The target is a domain of the bovine cation-independent mannose-6-phosphate receptor.

Target sequence: LLCGVSDGKQRFDLSALARHSELEQNWEAVDGSQREAEKKHFFINICHRVLQTGQARGCPEDAAVCAVDKNGSKNLGRFISSPTREKGNIQLSYSDGDECGGGQKIITNITLMCKPGDLESAPVLTTSRADGCFYEFEWRTAAACVL

Starting antibody Fv, numbered sequentially along each chain: VH: QVQLVQSGAEVKKPGASVKVSCKAFGYTFTDYWLHWVRQAPGQGLEWVGWINPNSGGTNYAQKFKGRVTMTRDTSISTAYMELSRLRSDDTAVYYCARDEGYSYGFFDYWGQGTMVTVSS VL: DIQMTQSPSSVSASVGDRVTIACRASQSISSYLNWYQQRPGKAPQLLIYAASSLQSGVPSRFSGSGSGTDFTLTINSLQPEDFATYYCQQSYRIPYTFGGGTKLEIK

Here is the predicted structure of the unmutated complex.
């Protein structure tokens, strides 16, 4: 698996966003639609499983995205595919998450968009499908800029 | 209607332990994470850690790891913070605070505070 | 850890004044910045969450702005009950951290 992508002329490397050490912290995202207790905390890593520390301690070992709420934690997808180019952006598709009904497993897509000079931004949840089987995040970051 | 009621003030000697309680009223205790924040006299606010009352999961600030334990008893809607091996610089008011939204980590309701004084 | 720096550390003002308090994060925290008011002898109370969203029950004379690293709390037309200490707090990444506080005193 690669933590980058090339489209012939341009090369991209997302490895600056990866968190490997138990002393580092996962990226976090939130459901920005409401202030209610049913909102989920999302713990996200790039090209790596989430670190099972602190609030993410209960996350499944192989999750690259993990949702935590009052009922526990869920695997929202694993890093088992390399990033791709999508409409001028970079997409990570994390798949084979927890079962979510009907024999389906949760998939999470992260769209990374170039924002020069900003390596400490956060991903933002843009889609949470009603059946609980699909999540999308957008993330404006310098790490998504061409090398 | 939401209220967090903490146990009373404590005076302890260096080396002892203290356990502060925080009882929740007016909401479903297991639906919200609880944080502990302390404030030394005349000083600012310092985050100690949090507990997820539903799972019992915790997270502690690094400076308190090894000395703090956060627990809860869901049958009485009560969270606890125990701090061991007390020293004089642990003297502070200890607050419990509710995390209103999992998403943004803001503290919408606070307990009244528990003064813990550590002196010889 | 993300360091939060508040300025000024104290300010004297009169009823009716406009006051601005600044908070700077040591790295980008997007809009994960909250503001609290603490009156002497009392617990903090939430004023602003997510940089600019006003908590229910908080008077509209309070407003917040900013994103990234630089944030501002503005109090328009100060009232006697506004004389207190104000804290910013980041919730972007644990451990959550607070600014050093700004004490607002009556002139």

All structures and binding effects here are computational predictions, not experimental measurements.

## Mutant 1: heavy D31G, W33Y and G105D

The starting antibody, our first reference, has no reliable placement on the target, so heavy Asp31 and Trp33 in CDR-H1 and Gly105 in CDR-H3 have no assignable contacts. With all three swapped, the design is just as poor by the score. Its placement remains uncertain, and the reference stays.

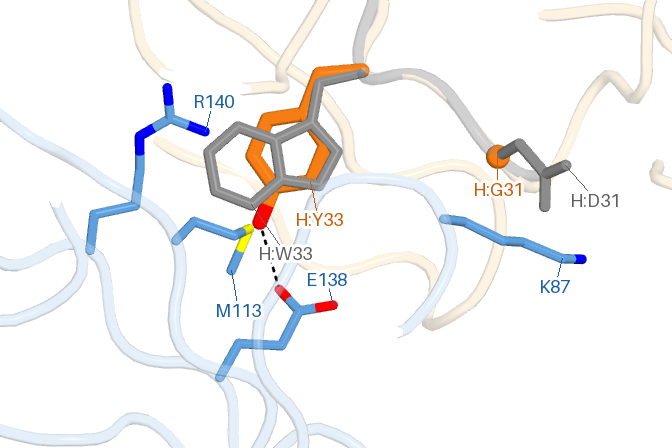
Heavy W33Y and D31G near target Lys87, Met113, Glu138 and Arg140, with the old binder overlaid on the new pose (old side chains gray, new ones orange, target residues blue). Here and below, any dashes link polar atoms that lie close in one sampled model; only those that persist from model to model count as bonds in the text.

## Mutant 2: heavy D31G and W33Y, light Y96E

The same CDR-H1 swaps now accompany a change to light Tyr96 in CDR-L3, which also has no assignable contacts. Predicted affinity is far higher, and this becomes the reference.

Light Glu96 forms a salt bridge with target Arg57. Heavy Tyr33 only grazes target Gly72 and Ser73, and heavy Gly31 has no consistent partner. Pairing a carboxylate with the positively charged arginine is the likeliest explanation, although that swap is not tested alone.

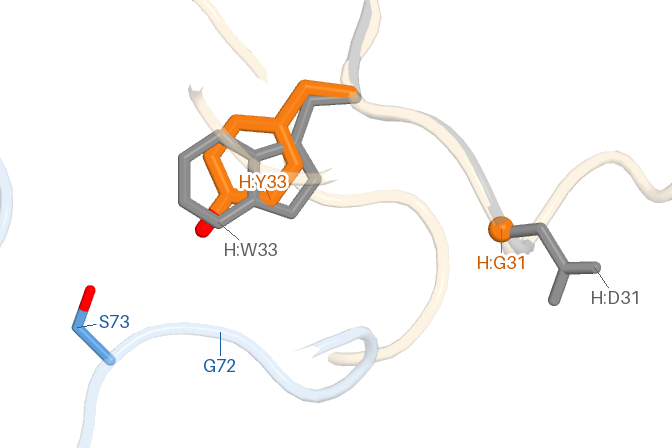
Heavy W33Y and D31G with target Gly72 and Ser73, the old binder overlaid on the new pose.

## Mutant 3: heavy G31D and G57R, light E96Y

Neither heavy Gly31 nor heavy Gly57, in CDR-H2, holds a lasting contact, while light Glu96 pairs with target Arg57. The mutant is predicted to bind far more weakly and is dropped. It no longer docks convincingly, plausibly because neutral tyrosine cannot replace the salt bridge.

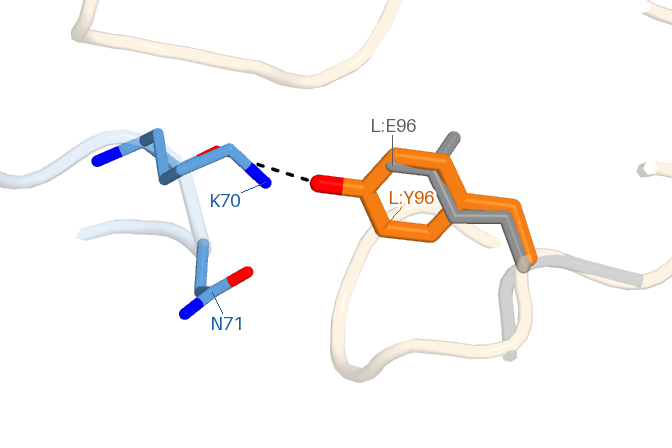
Light E96Y with target Lys70 and Asn71, the old binder overlaid on the new pose.

## Mutant 4: heavy G31D and G101Y, light E96Y

The same two reversions, including the one opposite target Arg57, join a swap at heavy Gly101, a CDR-H3 residue with no regular partner. The modelled interface deteriorates sharply, so the reference stands. No dependable binding mode remains, and the repeat points toward the shared reversions.

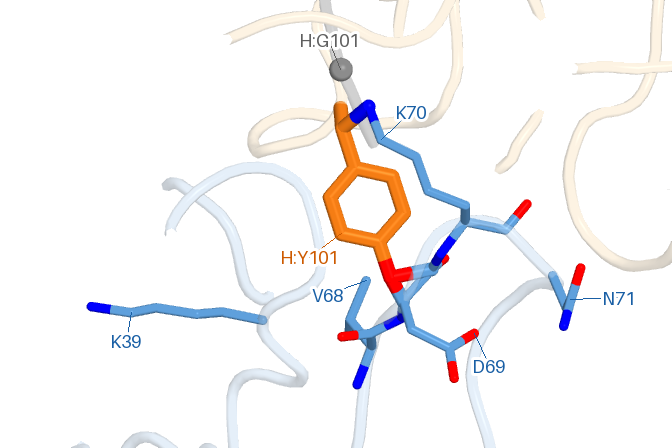
Heavy G101Y with target Lys39, Val68, Asp69, Lys70 and Asn71.

## Mutant 5: heavy G31D, light I94W and E96Y

This time the reversions come with a swap at light Ile94, which lies against target Arg57, the partner of light Glu96. The combination is predicted to destabilize the complex greatly and is discarded. Its contacts cannot be trusted. Losing the charge pair may be enough, though bulky tryptophan could also crowd the arginine.

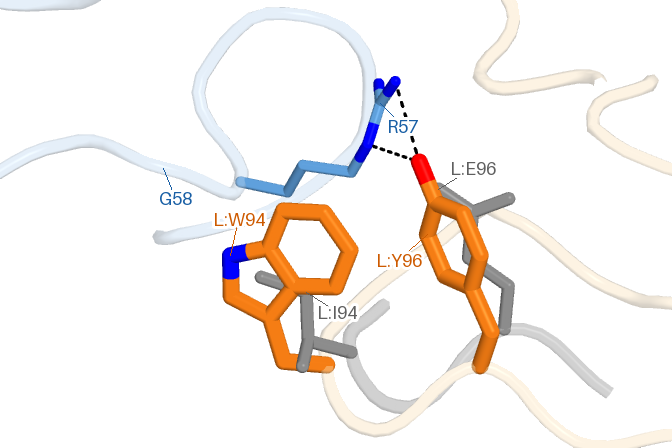
Light I94W and E96Y with target Arg57 and Gly58.

## Mutant 6: light S28Y and S30R

In CDR-L1, light Ser28 just brushes target Leu23, and light Ser30 scarcely reaches target Gln25. With both swapped, the modelled interface improves, giving a new reference.

Light Tyr28 rests against Leu23, while light Arg30 lies along Gln25 and hydrogen bonds to it. The larger side chains probably fill space the serines leave open, outweighing a lost hydrogen bond from heavy Ser103 to the target Gln55 backbone.

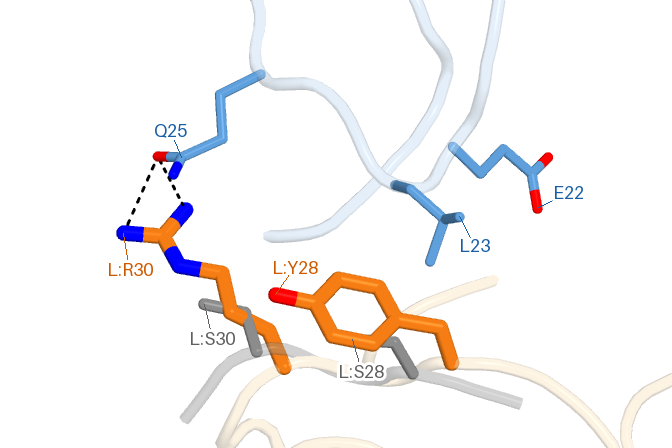
Light S28Y and S30R with target Glu22, Leu23 and Gln25.

## Mutant 7: heavy D99G and G101D

These swaps move a negative charge along CDR-H3, from heavy Asp99, which grazes target Arg57, to position 101, where glycine has no lasting contact. Predicted affinity is about the same, and the reference is kept.

Heavy Asp101 forms a salt bridge with Arg57. Heavy Asn54 settles against target Asn71, and heavy Tyr102 gains hydrogen bonds with target Gln55 and Asp69. These additions bring no clear benefit, perhaps because Arg57 already has an acidic partner.

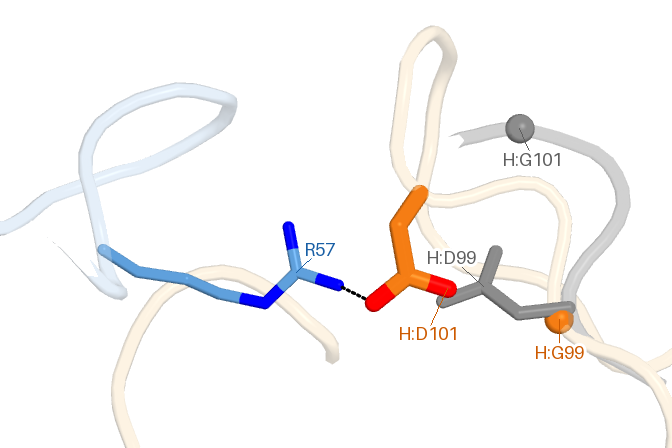
Heavy G101D and D99G with target Arg57, the old binder overlaid on the new pose.

## Mutant 8: heavy L34M, light Y92W

Heavy Leu34 in CDR-H1 has no consistent target contact. Light Tyr92 in CDR-L3 sits against target Thr53 and hydrogen bonds to the backbones of target Glu22 and Gly54. The mutant is inferior by the score and is set aside.

Light Trp92 keeps the backbone bond to Gly54 and covers Thr53 and Gly54, but the Glu22 bond disappears. Heavy Asn54 loses its bond to target Asn71, and heavy Tyr102 its packing with target Asp69 and Lys70, although CDR-H3 gains bonds to target Gln55 and Gly58. The missing tyrosine hydroxyl is a plausible cause, but heavy L34M could contribute indirectly.

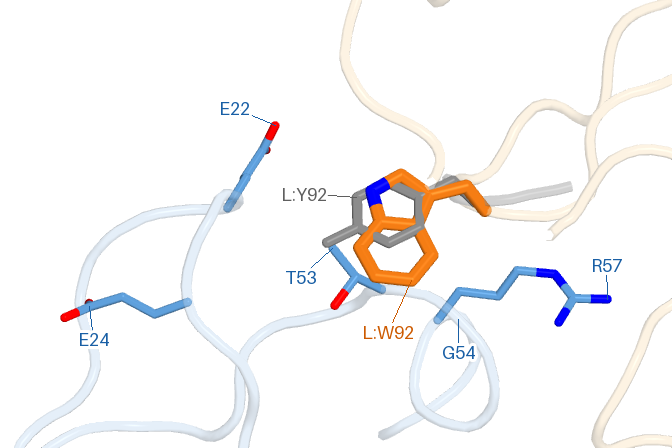
Light Y92W with target Glu22, Glu24, Thr53, Gly54 and Arg57.

## Mutant 9: heavy G31D

Heavy Gly31, still without a regular partner, returns to aspartate on its own. The design is predicted to bind slightly more tightly and becomes the reference.

Heavy Asp31 makes glancing contact with target Lys70, so weak charge attraction may help. This makes G31D an unlikely culprit in mutants 3 to 5 and strengthens the case against light E96Y.

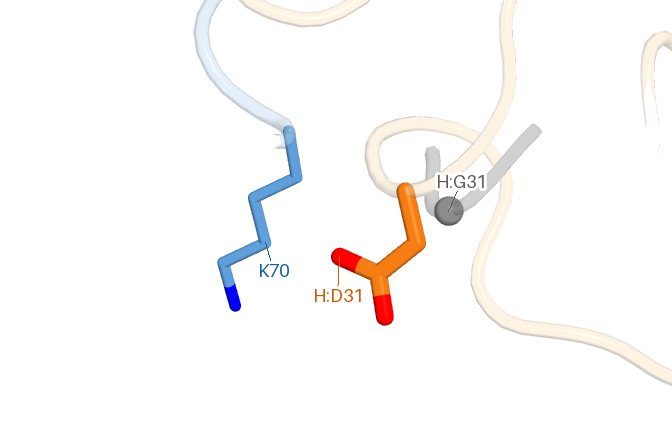
Heavy G31D with target Lys70.

## Mutant 10: light Y28S

Light Tyr28, which now lies across target Glu22 and Leu23, returns to serine. Predicted affinity is lower, so tyrosine stays.

Serine only skims Leu23. Other light residues gain contacts with target Glu22, Gln52 and Gln55, while the heavy chain loses some with target Ala37, Gln55 and Arg57. This single swap supports a contribution from Tyr28 itself, probably through the surface its ring buries.

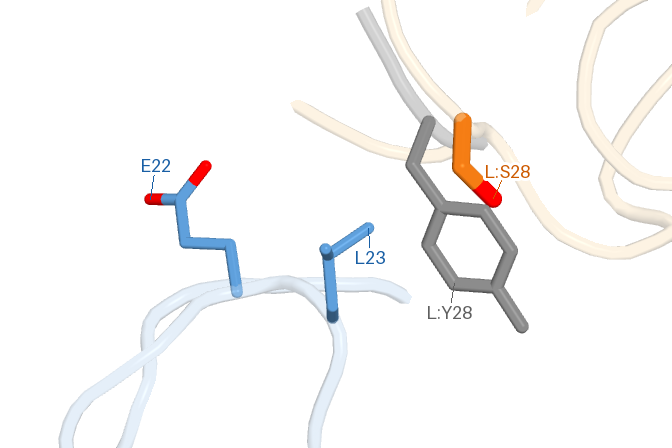
Light Y28S with target Glu22 and Leu23.

## Mutant 11: heavy N59R, light R93K

Heavy Asn59 in CDR-H2 makes no persistent contact, and light Arg93 in CDR-L3 leans on target Thr53. By the score, the mutant is roughly level with the reference, which is retained.

Heavy Arg59 hydrogen bonds to the backbones of target Gly58 and Cys59. Light Lys93 keeps the Thr53 contact and adds a salt bridge with target Glu22. Losses in CDR-H3, including hydrogen bonds to target Gln55 and Arg57, may cancel these gains.

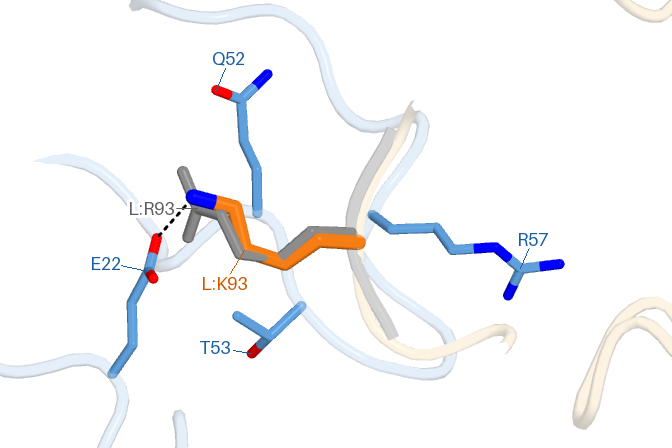
Light R93K with target Glu22, Gln52, Thr53 and Arg57.

## Mutant 12: light Y28S, R30Y and E96Y

Light Tyr28 covers target Glu22 and Leu23, light Arg30 bonds to target Gln25, and light Glu96 pairs with target Arg57. Swapping all three is predicted to destabilize the complex severely, and none is carried forward. The antibody has no credible placement, presumably because it gives up several anchors at once.

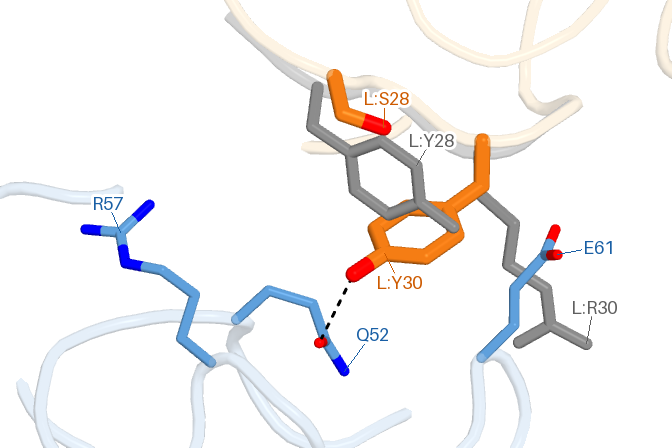
Light R30Y and Y28S with target Gln52, Arg57 and Glu61, the old binder overlaid on the new pose.

## Mutant 13: heavy F106Y, light E96Y

Heavy Phe106 in CDR-H3 has no stable target contact, whereas light Glu96 holds the salt bridge to target Arg57. Predicted affinity is much lower, and the reference holds. Docking is again uncertain, as in every design with light Tyr96. The lost charge is the main suspect, though an effect of heavy F106Y cannot be excluded.

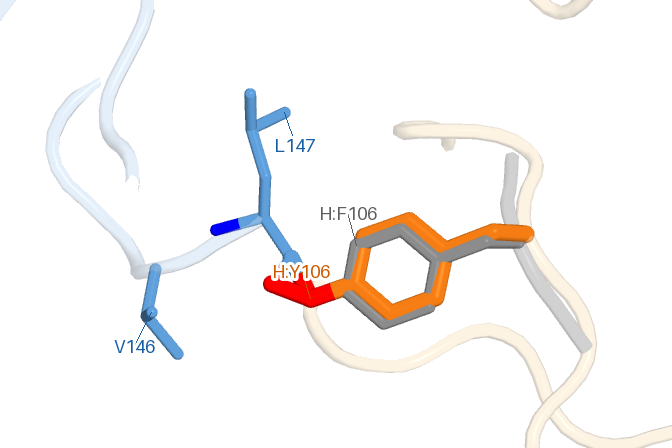
Heavy F106Y with target Val146 and Leu147, the old binder overlaid on the new pose.

## Mutant 14: heavy D99E, light Y92R and I94Y

Heavy Asp99 brushes target Arg57, light Ile94 presses against it, and light Tyr92 engages target Glu22, Thr53 and Gly54. The modelled interface deteriorates drastically, and the mutant is rejected.

No reliable placement survives, even with light Glu96 present. Light Arg92 trades an aromatic ring for a positive charge near Arg57, and light Tyr94 may be too bulky, but the three effects cannot be separated.

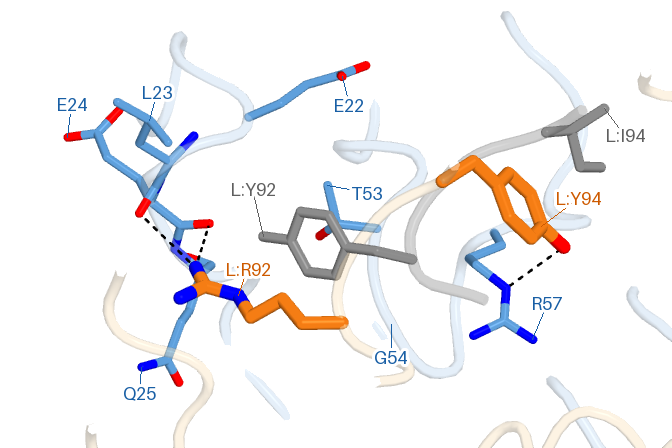
Light Y92R and I94Y with target Glu22 to Gln25, Thr53, Gly54 and Arg57.

## What this target wants

The best design is mutant 9, which differs from the start by heavy W33Y and light S28Y, S30R and Y96E. It is predicted to bind far more tightly than the starting antibody, with moderate confidence in the modelled interface.

Final sequence: VH: QVQLVQSGAEVKKPGASVKVSCKAFGYTFTDYYLHWVRQAPGQGLEWVGWINPNSGGTNYAQKFKGRVTMTRDTSISTAYMELSRLRSDDTAVYYCARDEGYSYGFFDYWGQGTMVTVSS VL: DIQMTQSPSSVSASVGDRVTIACRASQYIRSYLNWYQQRPGKAPQLLIYAASSLQSGVPSRFSGSGSGTDFTLTINSLQPEDFATYYCQQSYRIPETFGGGTKLEIK

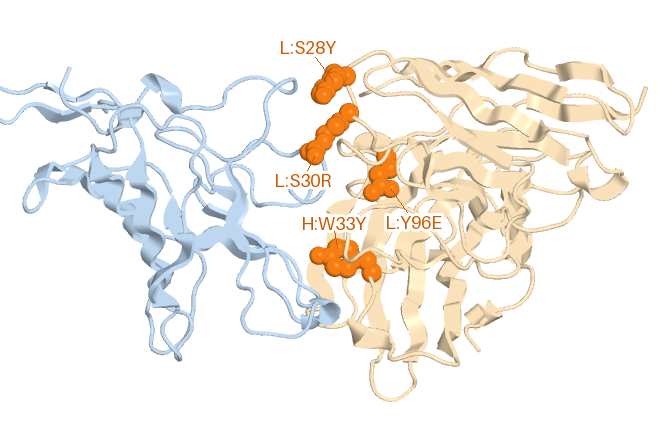
The whole final complex, with the target pale blue, the binder pale orange and the side chains that differ from the start as orange spheres.

Above all, the predictions favor an acidic partner for target Arg57, supplied by light Glu96, with light Ile94 and heavy Trp50 providing nonpolar surface around the arginine. They also favor an aromatic ring at light 28 over target Glu22 and Leu23, and tyrosine at light 92, where it combines packing with hydrogen bonds. A long hydrogen bond donor at light 30 appears to suit target Gln25, and aspartate at heavy 31 gives a slight edge. Neither light Arg30 nor heavy Tyr33 has its contribution isolated.

Polar and aromatic heavy chain residues round out the modelled interface: Asn52 and Asn54 bond to target Asn71, while Tyr102, Ser103 and Tyr104 engage target Ala37, Lys70, Arg57 and Gln55.

The predictions argue against tyrosine at light 96, serine at light 28 and, less certainly, replacing light Tyr92 or putting a large aromatic at light 94. They give little reason to add salt bridges for their own sake, since the extra ones tried here leave predicted affinity about where it is.